Scientist: Which surface of the Comamonadaceae phage tail protein does this binder cover? These are the two chains I'm starting from.
Target: MNGRRAVAVPLQEAIKRAGGDVTTLHLMKPRTGDLRGLLLAEVLQMKADTMAALIPRISVPTLIKSEVEDLDPADLVACSVEVASFLVPKAALDSLPA
Starting binder: MKMTEEEAVREFEEFARRNPGFDREQLRQLRAAFRRLVEENREERARGIGAALEAIYRYMYPILSRSTREFLSLIRRIVRRIAS

This is the structural model for those sequences.
Amino acid sequence: MNGRRAVAVPLQEAIKRAGGDVTTLHLMKPRTGDLRGLLLAEVLQMKADTMAALIPRISVPTLIKSEVEDLDPADLVACSVEVASFLVPKAALDSLPA
Amino acid sequence: MKMTEEEAVREFEEFARRNPGFDREQLRQLRAAFRRLVEENREERARGIGAALEAIYRYMYPILSRSTREFLSLIRRIVRRIAS
Repeated sequence: MNGRRAVAVPLQEAIKRAGGDVTTLHLMKPRTGDLRGLLLAEVLQMKADTMAALIPRISVPTLIKSEVEDLDPADLVACSVEVASFLVPKAALDSLPA
Repeated sequence: MKMTEEEAVREFEEFARRNPGFDREQLRQLRAAFRRLVEENREERARGIGAALEAIYRYMYPILSRSTREFLSLIRRIVRRIAS
């Protein structure tokens, strides 16, 4: 993760690919361009169509829309929460009570 | 404190009733996701998700719509109760 903030999401159900299953998905912190055309409210509401548009823009390995649509629901929730957490400034996260 | 399937269904149905603009199919998928967390005995993962949701809610509260506040509150309640 070449200095860009990222999070690893271990998958409950691996993504099946010809070159080998993906068992962990890395999500990079979205840049402004990655959020183009998407509504913040829909990201926070974990809207499936919004996440299917966003995740391909920030995932490692890069997923296509159909792969995001086929994610196990628990994996989609985990990804959605991690993405939403990137929208909270790190300083604000560090200042919250335990 | 463990949430039963019946309690989870009731929580999501009440939310859907108060917030008819939300996609009911997506709400069913979210309920299935939380059922999967319970079935997989992922209490630590659920706890981590809960901490992140708390931070999101507290930091973003002033800019959240009522429906988004209610949605996040529902998910926070569900996650806090998974396999406690």

Colleague: Mostly a helical face, greasy along the middle and charged at one end. On the target, L40, L44, Q45, M46 and K47 form one patch. V77, V81, A84, S85, V88, P89 and A92 run through the center, and E13, D72 and D75 supply negative charge. The binder, a small helical protein, lays F22, Q26 and F71 against the first patch and I49, I56, Y59 and M60 along the greasy stretch. R36 and R45 face the acids. Nobody has made or tested any of these binders: every structure and every effect on binding here is a computed prediction.

Scientist: Take the double mutant R58K/F71A, in helices 3 and 4. Could it weaken the interaction with the target?

Colleague: Yes, it likely weakens it, and by a wide margin in the predictions, so the parent, meaning the best binder so far, stays unchanged. In the parent, F71 lies against the target's Q45 and M46, while R58 only grazes L96. The model can't place either new side chain reliably. Alanine offers far less greasy surface than phenylalanine, which may be part of the loss, but the two mutations aren't separated.

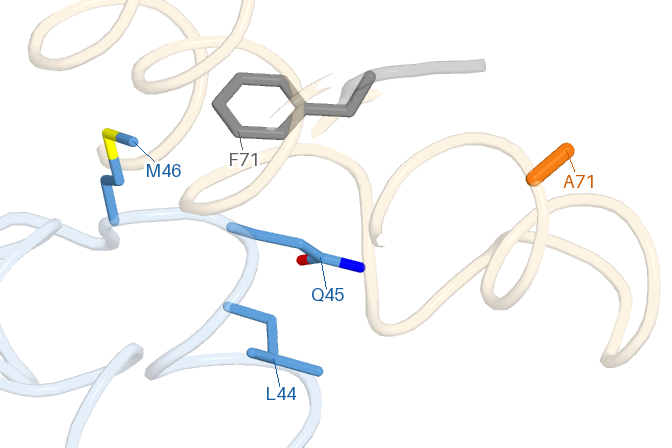
Close-up of F71A laid onto the earlier design's pose, with the old side chain in gray, the new one in orange and the target's L44, Q45 and M46 in blue. In every panel, a dashed line is a polar contact in that particular model; a bond that most other predictions lack is treated as absent in the text.

Scientist: Could you advise me whether A55G/F71L weakens or strengthens the grip of this binder on the target?

Colleague: Weakens it, by the prediction, though less drastically. A55 in helix 3 has only slight contact with the target's V88, L93 and L96, and F71 again starts out against Q45 and M46. Neither replacement gets a dependable position. Leucine stays greasy but lacks the aromatic ring, a possible reason for the drop; glycine at 55 could also contribute. The parent is kept.

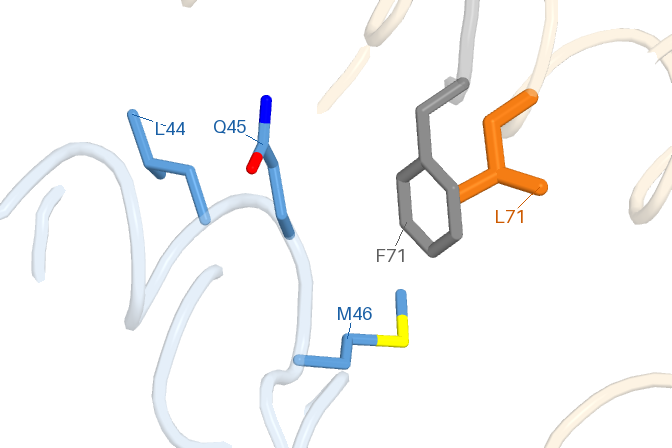
Close-up of the F71L mutation beside the target's L44, Q45 and M46.

Scientist: Is the T68F variant, in helix 4, an improvement over the parent for binding the target?

Colleague: No, it's a large step backward in the predictions. T68 does two jobs in the parent: it rests on the target's L44 and hydrogen-bonds to Q45. The model has no trustworthy placement for F68. Phenylalanine is much bulkier and has no hydroxyl, so it can't replace that hydrogen bond, which probably matters here. The parent stands.

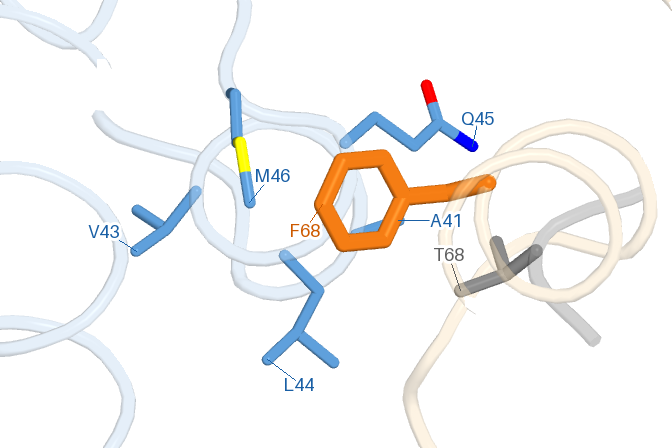
Close-up of T68F laid onto the earlier design's pose, near the target's V43, L44, Q45 and M46.

Scientist: After L64F, in the loop before helix 4, does the binder bind the target more or less avidly?

Colleague: Much less avidly, the model predicts. That is more than the contacts explain, because L64 merely brushes the target's L44 in the parent. F64 has no reliable placement, so there is no new contact to interpret. The parent keeps its leucine.

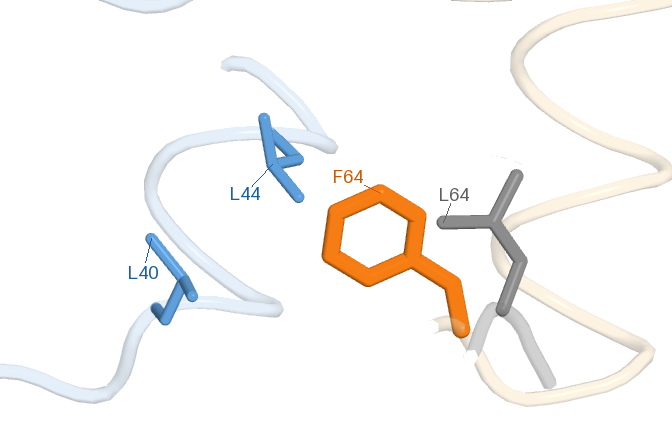
Close-up of the L64F mutation near the target's L40 and L44.

Scientist: Could F22L/D23N, in the loop ahead of helix 2, weaken the interaction with the target?

Colleague: Yes, the predicted loss is large. F22 lies against the target's Q45, and D23 is just within reach of K47. Both new side chains are left without a clear position. L22 gives up an aromatic ring and N23 gives up a negative charge near a lysine; either could hurt, and this mutant can't say which. It is dropped.

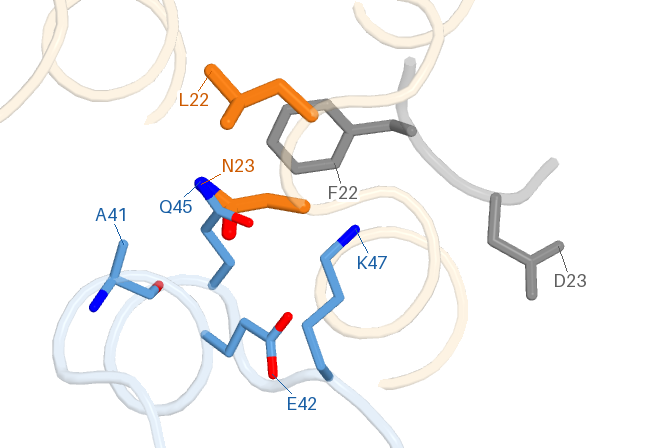
Close-up of F22L and D23N laid onto the earlier design's pose, near the target's Q45 and K47.

Scientist: And Q26R, at the start of helix 2: does it weaken or strengthen the binder's grip on the target?

Colleague: Weakens it, according to the prediction, by a clear but not extreme amount. Q26 rests on the target's K47, and its side chain hydrogen-bonds to the backbone of M46. R26 still lies along K47 but no longer makes that hydrogen bond. Its loss is the likely cause, and a positive charge beside a lysine is no help. Q26 stays in the parent.

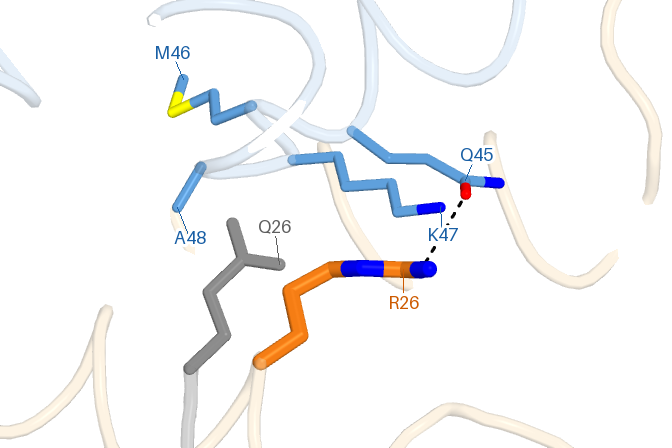
Close-up of the Q26R mutation with the target's Q45, M46, K47 and A48.

Scientist: Is the L37F/Y59D variant an improvement over the parent for binding the target?

Colleague: No, it is predicted to be far worse. Y59 in helix 3 covers the target's V88, P89 and A92, whereas L37 in helix 2 makes only slight contact with A74. Neither F37 nor D59 is placed with confidence. A charged aspartate suits that greasy surface poorly, which is a plausible reason, although L37F may share the blame. The parent carries on.

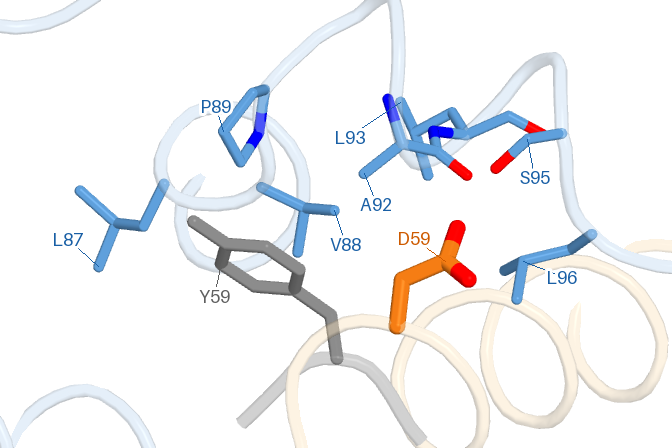
Close-up of Y59D laid onto the earlier design's pose, near the target's V88, P89 and A92.

Scientist: After I63E, near the end of helix 3, does the binder bind more or less avidly?

Colleague: Apparently neither; predicted binding looks unchanged. I63 only skims the target's L40, and E63 makes no lasting contact with the target. With so little contact to lose, a small effect makes sense. A tie doesn't displace the parent, so I63 remains.

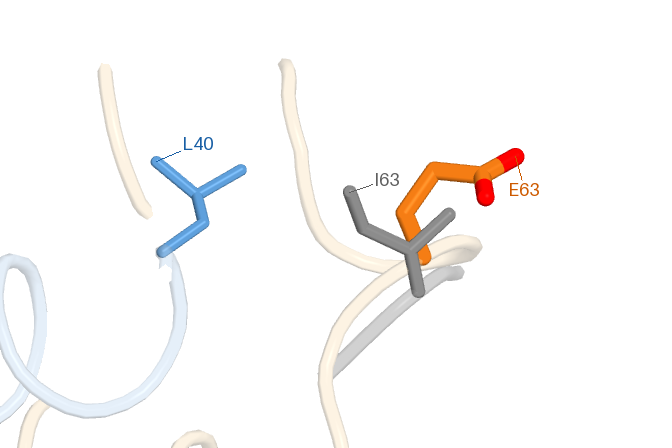
Close-up of the I63E mutation near the target's L40.

Scientist: Next is E40R/M60L, one mutation in helix 2 and one in helix 3. Could this pair weaken the interaction with the target?

Colleague: Unlikely; it should strengthen it, and the predicted gain is large. E40 barely meets the target's Q12. R40 forms a salt bridge with E13, and its side chain hydrogen-bonds to the backbone of Q12. At 60, methionine touches L40, L44 and L87, while leucine keeps only L44. Opposite charges at R40 and E13 are a sensible explanation, but the pair isn't split, so M60L may also help. Both mutations go into the new parent.

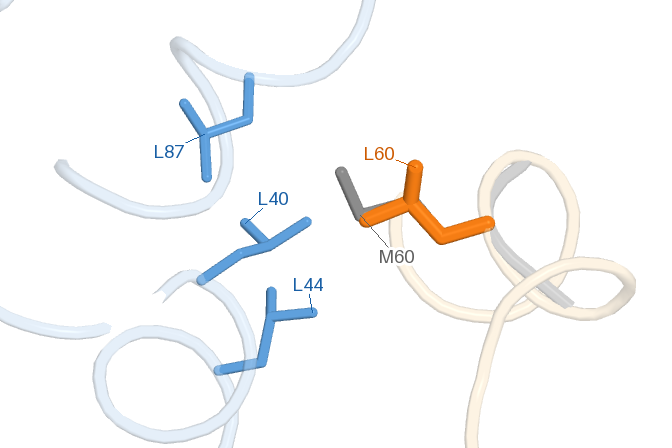
Close-up of the M60L mutation with the target's L40, L44 and L87.

Scientist: On that new parent, does Q26N/R40E weaken or strengthen the grip on the target?

Colleague: Weakens it, with a large predicted loss. R40E restores the original glutamate, and the salt bridge to the target's E13 disappears, leaving E40 in faint contact with Q12. N26 still lies on K47, and its side chain hydrogen-bonds to the backbone of Q45 and A48. Putting a negative charge back near E13 probably hurts, though Q26N can't be cleared. The parent keeps Q26 and R40.

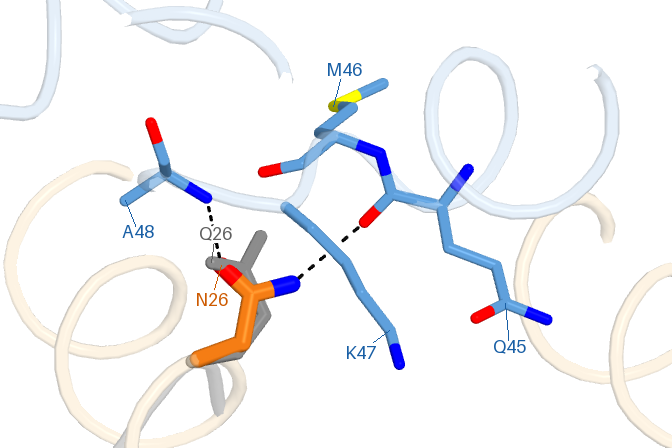
Close-up of the Q26N mutation with the target's Q45, M46, K47 and A48.

Scientist: Is the L60N variant an improvement over the parent for binding the target?

Colleague: No, the prediction puts it far behind. L60 rests on the target's L44, and N60 finds no dependable position. This is a single mutation, so the loss belongs to it: a polar amide probably makes a poor partner for a leucine. L60 is retained.

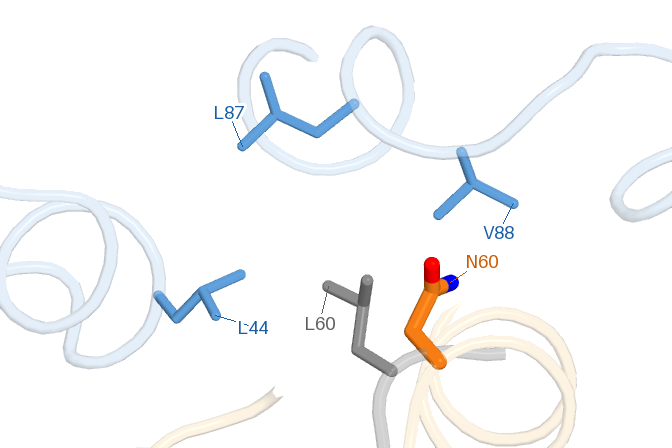
Close-up of L60N laid onto the earlier design's pose, near the target's L44, L87 and V88.

Scientist: After T68V, does the binder bind the target more or less avidly?

Colleague: Much less avidly, by the prediction. V68 is close to threonine in size and still touches the target's L44 and Q45, but the hydrogen bond to Q45 is gone. Since valine has no hydroxyl, that lost bond is the likeliest reason. Some contacts further away fade too, including R40's hydrogen bond to the backbone of Q12. The parent keeps T68.

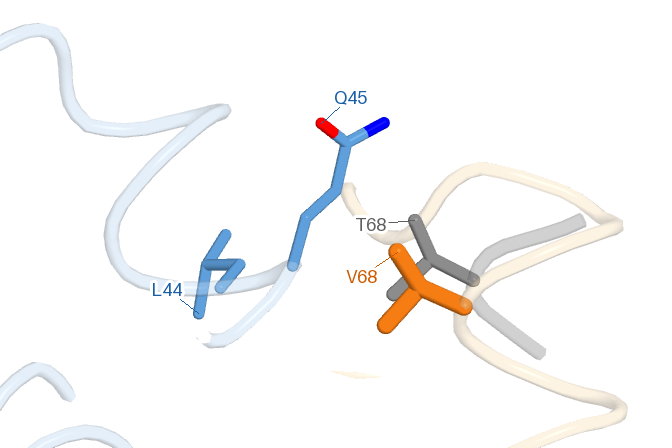
Close-up of T68V, with the old binder laid onto the new pose, beside the target's L44 and Q45.

Scientist: Could L37S/F71Y weaken the interaction with the target?

Colleague: Yes, it likely does, and the modelled drop is large. L37 now sits against the target's A74, and F71 still covers Q45 and M46. Neither S37 nor Y71 settles into a clear position. Serine is smaller and more polar than leucine, and tyrosine adds a hydroxyl to the ring. Either change could be responsible, so the parent is unaltered.

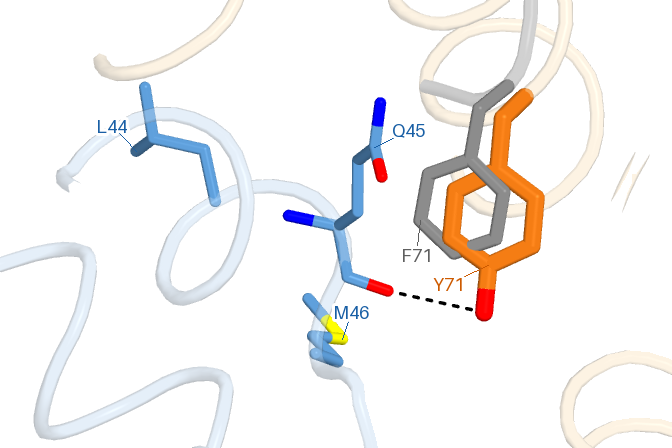
Close-up of the F71Y mutation near the target's L44, Q45 and M46.

Scientist: What about A33S/Y59W, in helices 2 and 3: a weaker or a stronger grip on the target?

Colleague: Weaker, and by a lot in the prediction. A33 touches the target's P73 and V77, and Y59 covers V88, P89 and A92. The model is unsure where both replacements go. Tryptophan is aromatic but larger than tyrosine, so it may not fit the same space; A33S could matter as well. Neither mutation is carried forward.

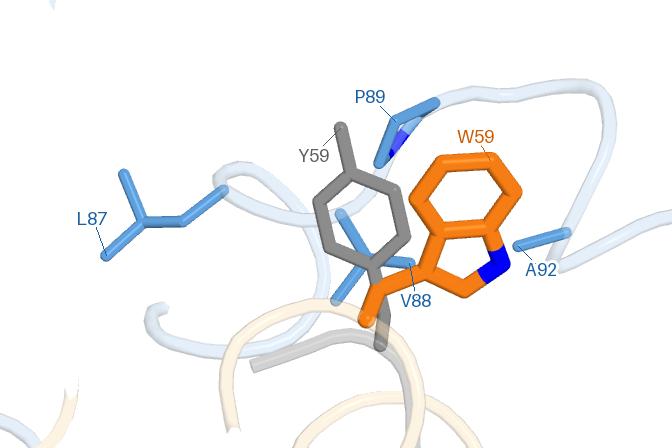
Close-up of the Y59W mutation with the target's L87, V88, P89 and A92.

Scientist: Is I49L, in helix 3, an improvement over the parent for binding the target?

Colleague: No, it's a big step backward as computed. In this parent I49 makes only light contact with the target's V77, A78 and V81, and L49 has no reliable placement. The two side chains are equally greasy and the same size, differing only in shape, so the contacts don't really account for such a loss. I49 stays.

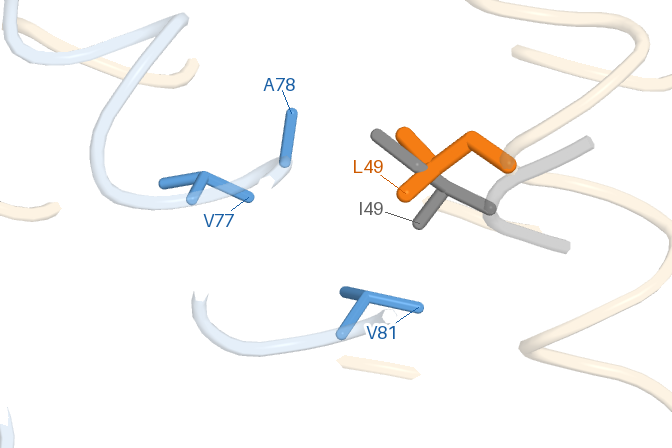
Close-up of the I49L mutation near the target's V77, A78 and V81.

Scientist: After L37M/I56K, does the binder bind the target more or less avidly?

Colleague: Far less avidly, the model suggests. I56 in helix 3 nestles against the target's A84, S85 and V88, while L37 meets A74. Neither M37 nor K56 is positioned with any certainty. A lysine's charge is a poor match for a mostly greasy patch, a likely contributor, but L37M is not ruled out. The parent remains in place.

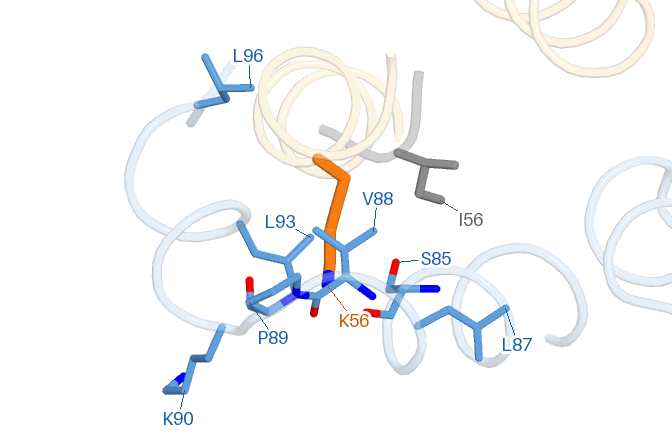
Close-up of I56K laid onto the earlier design's pose, near the target's S85, V88, P89 and L93.

Scientist: Could A52R, in the middle of helix 3, weaken the interaction with the target?

Colleague: Unlikely; it is predicted to strengthen it, by a clear margin. A52 only grazes the target's V81 and S85. R52 lies along V81 and forms a salt bridge with E82, so attraction between opposite charges is the natural explanation. It outweighs some losses, including I56's contact with V88. The new parent carries A52R along with E40R and M60L.

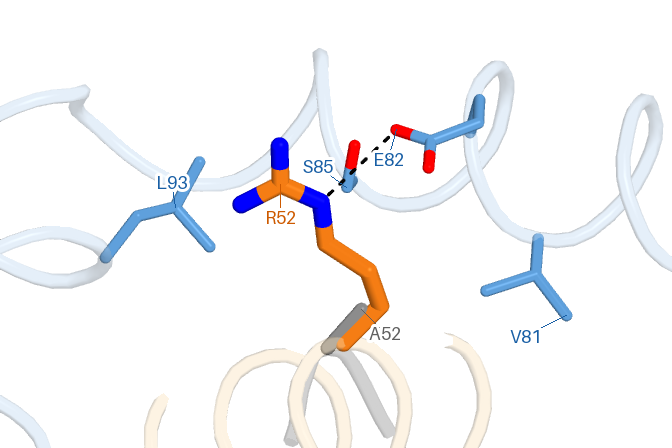
Close-up of the A52R mutation with the target's V81, E82, S85 and L93.

Scientist: With Q26T/A33G, both in helix 2, does the grip on the target weaken or strengthen?

Colleague: It strengthens, with another clear predicted gain. Q26 hydrogen-bonds through its side chain to the backbone of the target's M46; T26 does the same with A48 and still rests on K47. G33 has less contact with P73 and V77 than A33 did. Nearby, D23 now meets K47, L30 meets V77 and R36 meets P73, though L60 and T68 lose L44. Keeping a hydrogen bond at 26 probably helps, but the pair isn't separated. Both mutations join the parent.

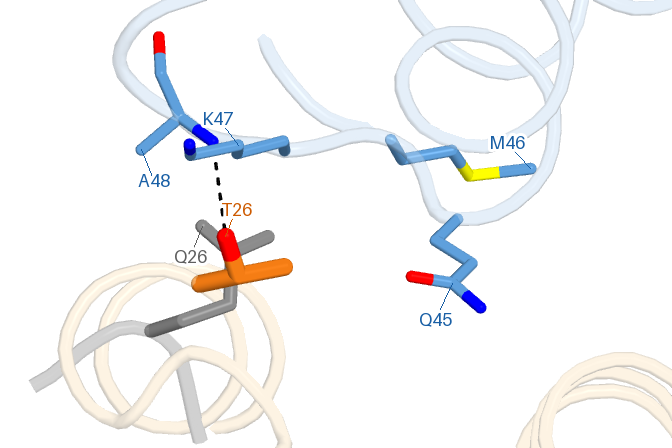
Close-up of the Q26T mutation with the target's Q45, M46, K47 and A48.

Scientist: Is the A55M/I56S variant an improvement over the parent for binding the target?

Colleague: No, it is predicted to be much worse. A55 rests on the target's L96 and I56 on A84 and S85; M55 and S56 barely reach L96 and S85. I49 also loses A78 and V81. Serine offers less greasy surface than isoleucine, which fits the loss, but A55M may contribute. Both mutations are rejected.

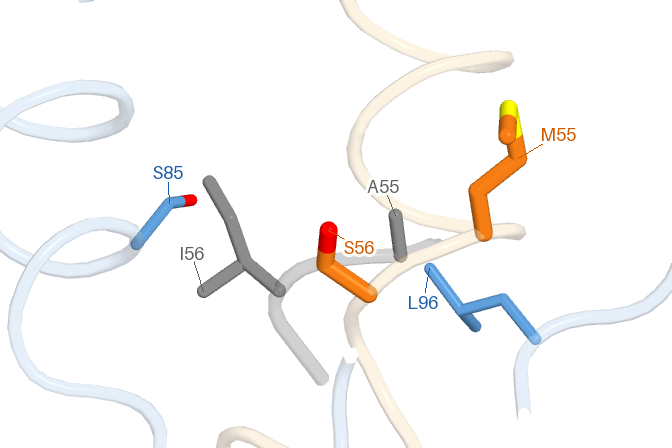
Close-up of A55M and I56S, with the old binder laid onto the new pose, near the target's S85 and L96.

Scientist: So which binder comes out best overall, and what does it carry?

Colleague: The parent with E40R, M60L, A52R, Q26T and A33G. It is predicted to bind far better than the starting design, and its modelled interface is confident.
Best binder: MKMTEEEAVREFEEFARRNPGFDRETLRQLRAGFRRLVERNREERARGIGARLEAIYRYLYPILSRSTREFLSLIRRIVRRIAS

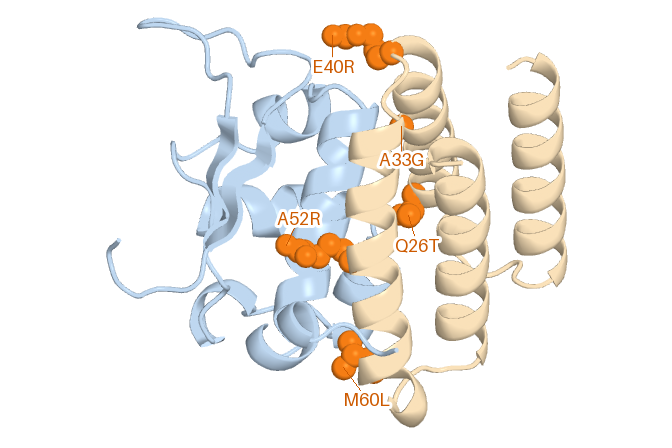
The whole final complex, with the target in pale blue, the binder in pale orange and the side chains that differ from the start as orange spheres.

Scientist: What does this target want from a binder, then?

Colleague: The predictions favor arginines facing its acids. R52 toward E82 is the cleanest case, because A52R was tried alone. R40 toward E13 fits the same idea, but it always changed with a partner. R36 and R45 also pair with acids, near E13, D72 and D75, and were never varied.

Beside Q45, position 68 wants a small side chain with a hydroxyl: both T68F and T68V lose heavily on their own. At 26, a side chain that hydrogen-bonds to the target's backbone looks useful. Threonine does well there alongside A33G, whereas arginine alone loses the bond and does worse.

The greasy stretch favors greasy side chains of the right shape. Keep I49 and L60, since I49L and L60N each fail alone, and keep L64 even though its contacts don't explain why. F22, L37, I56, Y59 and F71 are best left as they are too, with more doubt, because every change there came with another.

Avoid polar or charged groups against that stretch, and don't assume a similar or bigger greasy side chain will fit. The edge is more forgiving: I63E changes little.